# Fitting a minibinder to a DUF3558 protein

Our target is a DUF3558 domain-containing protein from Actinomycetes. The site is a set of strands and their flanking loops, with a mix of charged, polar and hydrophobic side chains.

Here is the target: MRGLLIISTALIAQGVVGCTSTTSGQAPTSSPPQSSVAASTTAAVDVVPKVTKPKNLKAIADACQLLSPQQLQELGASQPRPDKSPWGEGTCTWRNDNLNVHLAPDTTQGKGLAIAYANRRNNSEATTVNGHPGLRSGKESMSCGLWIGASDTQALSISLTVLRDVKPEYKDRCAFAEKVAGMVLSNLPAAS

Here is our starting binder, 64 residues forming two helices: WTDEEEEEFLERIMREIAEDFERKRKRYEEEGNEEKLRALIEFAQEFASQYERAMLYLRSRRRR

Modelled complex:
């Protein structure tokens, strides 16, 4: 239990110990939401990169097996925690005192990177891992969210959070998330 | 609120929590306060899991 100031967030899960805090500082969002009308600024070009050397992400049905035991040992990660994505597919989280790694394959919606590209924001960045296109979908001081296209119809979400910078490679959160993506890709067979 | 506005709000919350976490982690490490350090890490792990779930939901839906 920790007495962090409570942020009245739209936390999807109510599990934070309640300290009703009207902070002396301004709440993180005092501004009203913007108008609901999307602007003509919606992507004039919404080009989703093609995957030229596709891998079959569906070949590993259990998300907790997307990283090998050897790769998990290198990460110092243990205790796989399976869960479900919003689209009903299995996910997996591993953690230790230094980091959280979350993998969520999307092999059932058939869209590959298209959903991530449709939802990209001005802080999103295109990337490439082992020749596979990807999108850094959110970079914060502790974390990076990343989508990698395994094929034109299958994509993988990687979410990495670093709690302690015990290794130099942890400092660049998105580069480290891309390293984890590369580990997963190396385990996948080529798509037929 | 739109999904994009909700995403921005959660990102601001994450930034604030990360800043507070970093200050407290350094302080507790310097003080050798292992009990508070462990509690802080457990909170941050749980928050990170909840943040990941929320952001995955928001970033995986086709907007509109």
């Amino acid at each position: 239990m920790r007495g962090l100031l409570i942020i009245s967030t739209a936390l999807i899960a109510q599990g934070v110990v309640g300290c009703t805090s009207t902070t002396s500082g301004q709440a993180p969002t005092s501004s009203p939401p913007q108008s609901s009308v999307a602007a003509s600024t919606t992507a004039a070009v919404d080009v989703v990169p093609k995957v030229t050397k596709p891998k079959n992400l569906k070949a590993i049905a259990d998300a907790c097996q997307l990283l090998s035991p050897q790769q998990l040992q290198e990460l110092g990660a243990s205790q796989p925690r399976p869960d479900k994505s919003p689209w009903g597919e299995g996910t997996c989280t591993w953690r230790n005192d230094n980091l959280n790694v979350h993998l969520a394959p999307d092999t059932t919606q058939g869209k590959g990177l298209a959903i991530a590209y449709a939802n990209r924001r001005n802080n999103s960045e295109a990337t490439t891992v082992n020749g596979h296109p990807g999108l850094r979908s959110g970079k914060e001081s502790m974390s990076c969210g990343l989508w990698i296209g395994a094929s034109d119809t299958q994509a993988l979400s990687i979410s990495l959070t670093v709690l302690r910078d015990v290794k130099p490679e942890y400092k660049d959160r998105c580069a480290f998330a891309e390293k984890v993506a590369g580990m997963v890709l190396s385990n996948l067979p080529a798509a037929s | 609120w739109t999904d994009e506005e909700e995403e921005e709000f959660l990102e601001r919350i994450m930034r604030e929590i990360a800043e507070d976490f970093e200050r407290k982690r350094k302080r507790y490490e310097e003080e050798g306060n292992e009990e508070k350090l462990r509690a802080l890490i457990e909170f941050a792990q749980e928050f990170a899991s909840q943040y990941e779930r929320a952001m995955l939901y928001l970033r995986s839906r086709r907007r509109r």

Every structure and verdict I describe reflects a computer model's view of the interface, with nothing measured in a lab. We compare each mutant with the parent sequence, meaning the best design so far.

## S60G

Set against the parent sequence, S60G is predicted to bind better. Ser60, at the end of the binder's second helix, rests on the target's Trp87. Glycine gives that up, and its backbone hydrogen-bonds to target Gln109. The binder shifts, gaining hydrogen bonds to the target backbone at Leu4, Leu99 and Leu163. Glycine's flexibility may permit this resettling. We carry S60G forward.

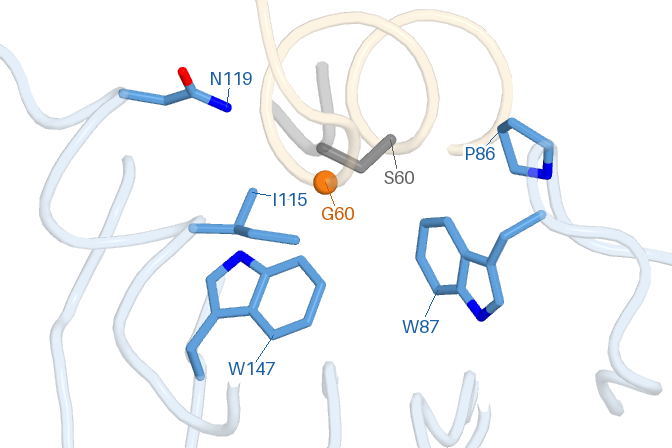
S60G, with the old side chain gray, the new residue orange, and target residues including Trp87 and Asn119 blue. Throughout, dashed lines are the polar contacts of just the one model drawn; some don't hold up in repeat predictions, and the text doesn't count them.

## I13V

In silico, I13V should leave affinity about the same. The binder's Ile13, in the first helix, has no lasting contact, and the smaller valine only grazes target Ile7. We keep isoleucine.

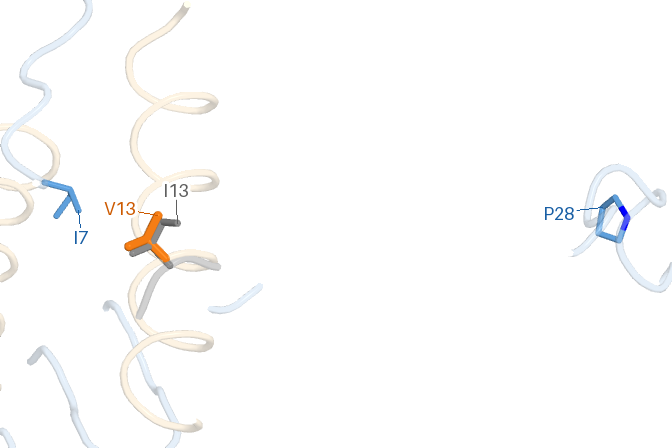
I13V with target Ile7 and Pro28.

## I17F

Predicted binding after I17F is on par with the parent sequence. This first-helix position trades target Leu11 for Met142, one hydrophobic partner for another, which may be an even exchange. We leave it behind.

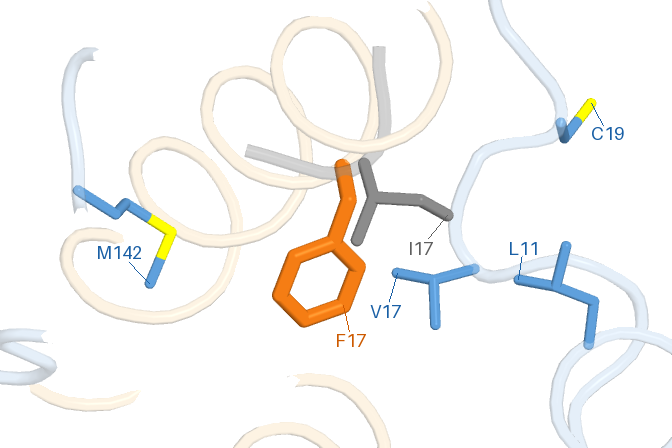
I17F with target Leu11, Val17, Cys19 and Met142.

## E7D and R59I

If I had to sum up the prediction for E7D with R59I, it would be far worse. In the first helix, the shorter aspartate still touches target Arg121 but loses the salt bridge. In the second, isoleucine lies against target Ile115 and Asn119, without Arg59's hydrogen bonds to target Asn119 and Ser137. Binder Arg15 also loses its salt bridge to target Glu140. Lost polar pairing is a plausible cause, though we cannot blame either mutation alone.

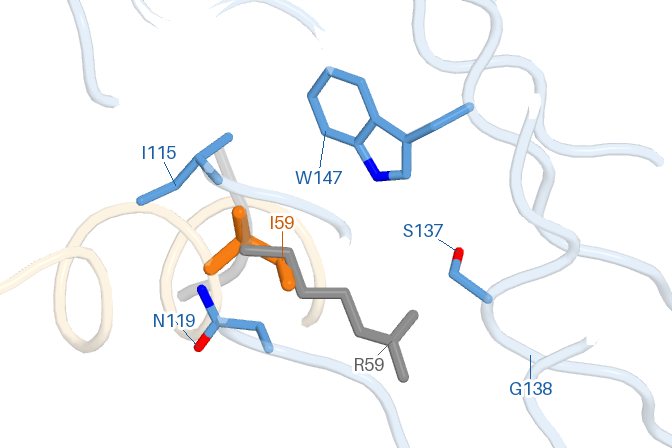
R59I with target residues including Ile115, Asn119 and Ser137.

## Q50M

Q50M and the parent sequence are hard to distinguish in modelled binding. The binder's Gln50, in the second helix, touches target Ile6 and Ala10, while methionine finds no regular partner. Those contacts seem dispensable, and the parent sequence stands.

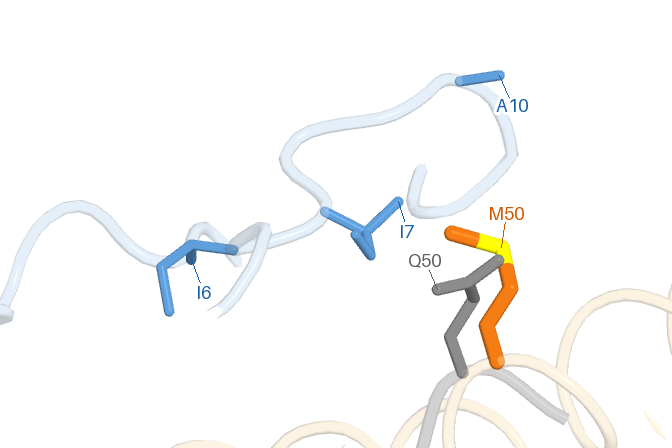
Q50M with target Ile6, Ile7 and Ala10.

## A48I and R62P

With A48I and R62P, we expect the parent sequence to be outperformed. In the second helix, binder Ala48 reaches only target Thr161, whereas isoleucine also reaches Asn100 and Leu163. In the binder's tail, proline keeps Arg62's contact with target Ile115 and removes a positive charge near target Lys111. Fuller packing, less repulsion or both could explain the gain. Both mutations join S60G.

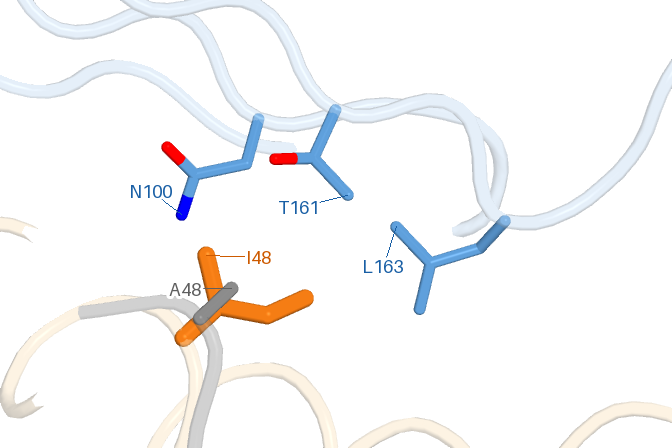
A48I with target Asn100, Thr161 and Leu163.

## Q45H and E46D

The mutant with Q45H and E46D is judged equivalent in predicted binding. In the second helix, histidine preserves Gln45's hydrogen bonds to target Asn96 and Asn100, though not to Leu99. Aspartate preserves Glu46's salt bridge to target Arg95. Similar chemistry apparently does a similar job, and we adopt neither.

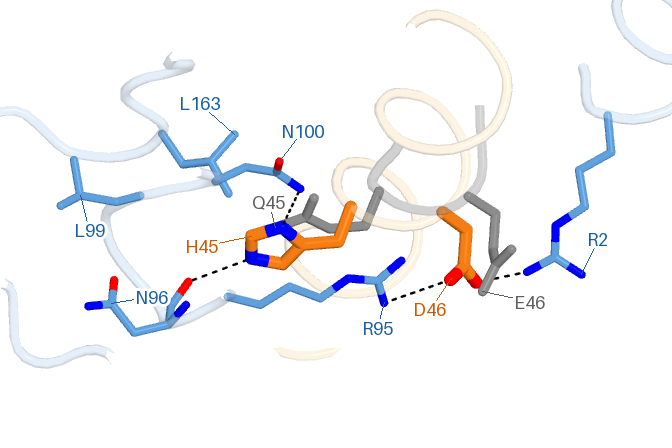
Q45H and E46D with target residues including Arg95, Asn96 and Asn100.

## I41R and Q45E

In silico, I41R with Q45E should lower affinity sharply. The binder's Ile41, in the second helix, leans on target Asp97, while arginine holds no contact despite its complementary charge. Glutamate forms a salt bridge to target Arg95 but loses Gln45's hydrogen bonds. Unlike an amide, a carboxylate cannot donate to backbone carbonyls, which may matter here, although I41R could share the blame.

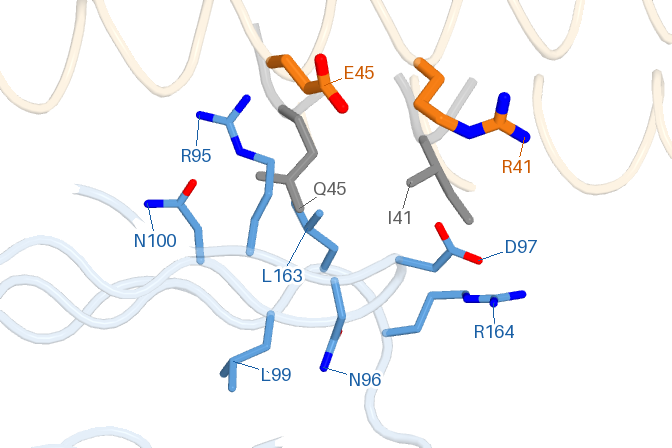
Q45E and I41R with target residues including Arg95, Asp97 and Asn100.

## R12K and Q45N

After R12K and Q45N, computed binding is level with the parent sequence, which we retain. The binder's Arg12, in the first helix, merely brushes target Cys19, so lysine has little to lose. Asparagine no longer reaches target Leu99 or Leu163, but its amide still bonds to Asn96 and Asn100, which may be enough.

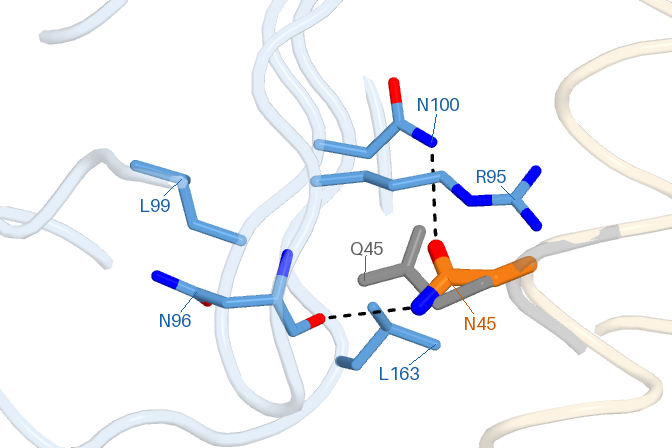
Q45N with target residues including Arg95, Asn96 and Asn100.

## F9I and R63K

In a word, the prediction for F9I with R63K is neutral. In the first helix, isoleucine drops Phe9's contact with target Val16. In the tail, lysine stays against target Asn119 without Arg63's hydrogen bond. Neither interaction looks essential, and neither mutation is kept.

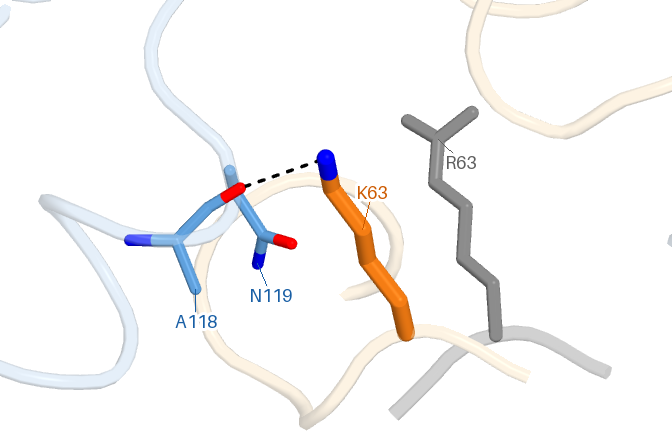
R63K with target Ala118 and Asn119.

## I41Y and L58R

Compared with the parent sequence, I41Y with L58R is inferior in modelled binding. Local contacts don't explain it: these second-helix positions still touch target Asp97 and skim Asn119, respectively. But the binder moves, separating its Phe21 from target Met142 and breaking its Arg25 hydrogen bond to target Leu163. The cost may lie there.

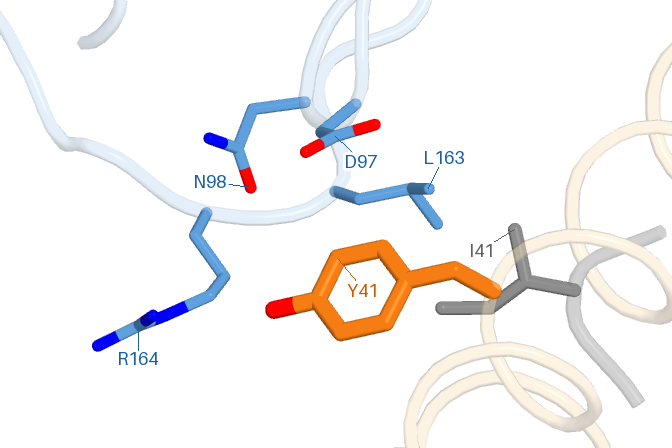
I41Y with target Asp97, Asn98, Leu163 and Arg164.

## L10F and R59Y

If we make L10F and R59Y, the parent sequence is expected to remain the better binder. Position 10, in the first helix, switches from target Leu5 to Leu11. Tyrosine keeps the backbone hydrogen bond to target Asn119 and replaces a like-charge encounter with target Arg121 by packing. That sounds helpful, so the cause is unclear, though binder Arg15 does lose its packing against target Glu140.

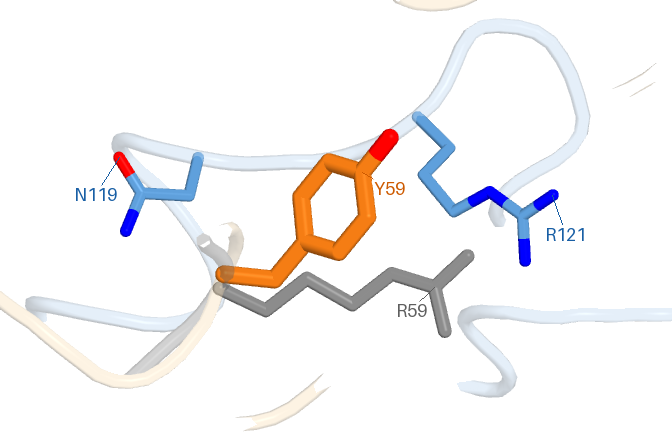
R59Y with target Asn119 and Arg121, the old binder overlaid on the new pose.

## F43Y and I48L

F43Y with I48L is judged a tie in predicted binding. In the second helix, binder Phe43 has no stable partner, whereas tyrosine hydrogen-bonds to the backbone of target Leu11. Leucine keeps target Asn100 and Thr161 but lets go of Leu163. Gains and losses may cancel, and we keep the parent sequence.

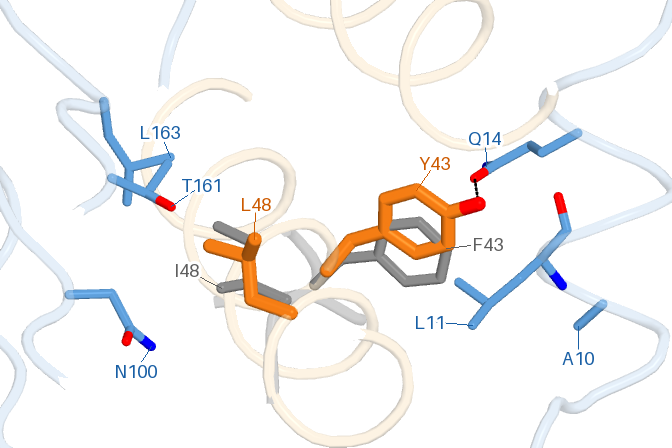
I48L and F43Y with target residues including Leu11, Asn100 and Thr161.

## S49D

By computation, S49D should hardly alter affinity. The binder's Ser49, in the second helix, hydrogen-bonds to target Arg95. Aspartate makes that a salt bridge and adds a bond to target Asn100. Stripping water from a charge is costly, which might offset the benefit. Serine stays.

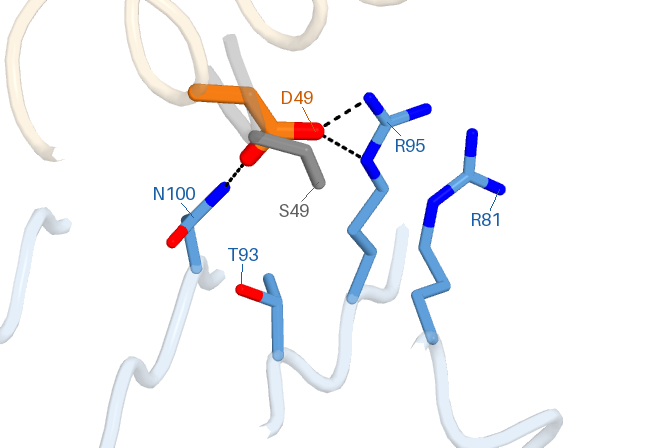
S49D with target Arg81, Thr93, Arg95 and Asn100.

## F47E and L56Q

Predicted binding after F47E and L56Q is far worse than that of the parent sequence. The binder's Leu56, in the second helix, nestles among target Ser85, Pro86, Trp87, Ala104 and Trp147. Polar glutamine holds none of them. The binder takes a different pose, with position 47, previously unengaged, forming a salt bridge to target Arg121. I suspect the lost hydrophobic packing, but neither mutation is tested alone.

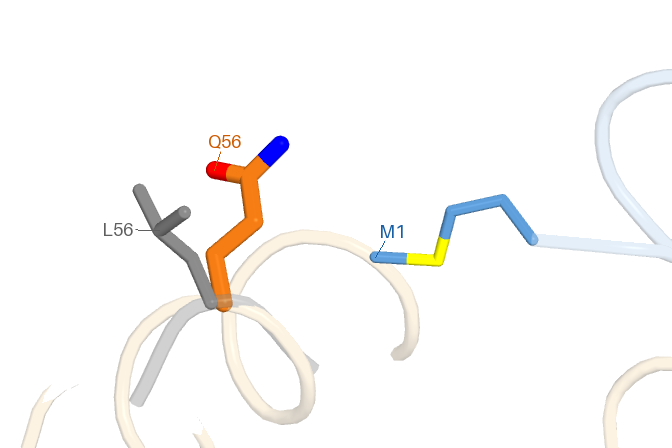
L56Q with target Met1, the old binder overlaid on the new pose.

## E46D

My word for the prediction on E46D alone is neutral. Either acid forms the salt bridge to target Arg95, so length seems unimportant here. We stay with glutamate.

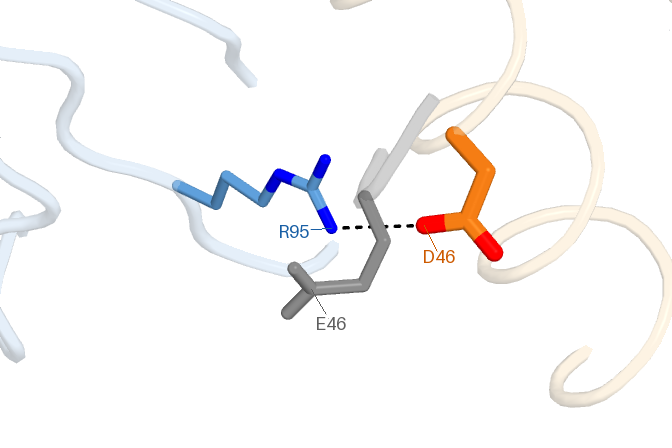
E46D with target Arg95.

## E11L and F21Y

E11L with F21Y is about equal to the parent sequence in modelled binding. Both sit in the first helix. Leucine sacrifices a salt bridge to target Arg121 but removes a negative charge beside target Glu140. Tyrosine keeps the ring against target Met142 and Leu163, and bonds to the latter's backbone as binder Arg25 lets go. These trades may balance, and we take neither.

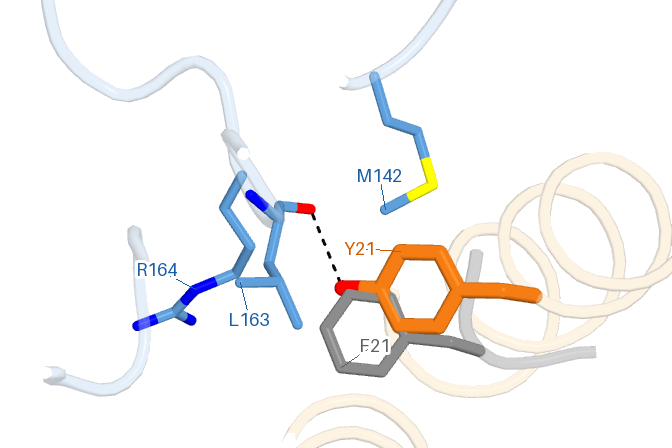
F21Y with target Met142, Leu163 and Arg164.

## F9Y

With F9Y, we expect the parent sequence to be matched. Like isoleucine earlier, tyrosine loses the contact with target Val16, again suggesting that it contributes little. Phenylalanine remains.

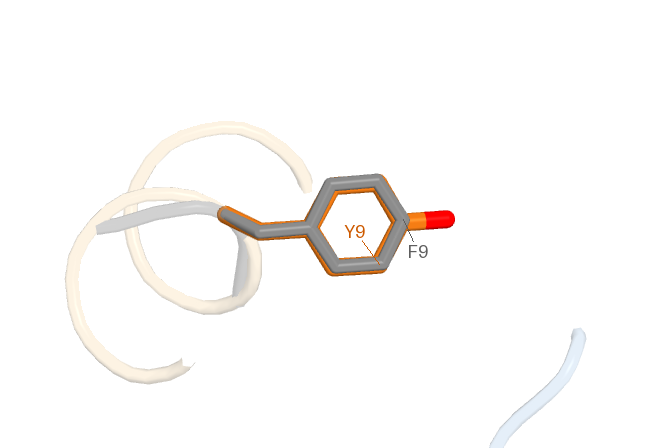
F9Y, with the old binder overlaid on the new pose.

## S60G, A48I and R62P together

Our best design carries these three mutations. It is predicted to bind far better than the starting one, with a confidently modelled interface.

Here is its sequence: WTDEEEEEFLERIMREIAEDFERKRKRYEEEGNEEKLRALIEFAQEFISQYERAMLYLRGRPRR

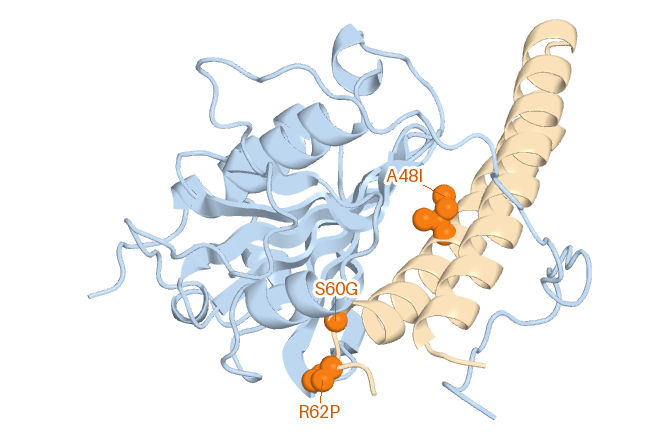
The final complex, with the target pale blue, the binder pale orange and the changed side chains as orange spheres.

So what does this target want? Along the binder's second helix, the predictions favor a hydrogen-bond donor at 45 for target Asn96 and Asn100, a branched hydrophobic residue at 48 over target Thr161, and leucine at 56 against target Trp87 and Trp147. Near the tail they favor glycine at 60 and, alongside Ile48, proline at 62. Either acid at 46 suits target Arg95.

On the first helix, they favor keeping an aromatic ring at 21 against target Met142 and Leu163, glutamate at 7 for target Arg121, and arginine at 15 for target Glu140.

The warnings all come from paired mutations, so individual blame is uncertain. Still, the predictions advise against replacing the binder's Ile41 or Arg59, putting an acid at 45 or 47, or making position 56 polar.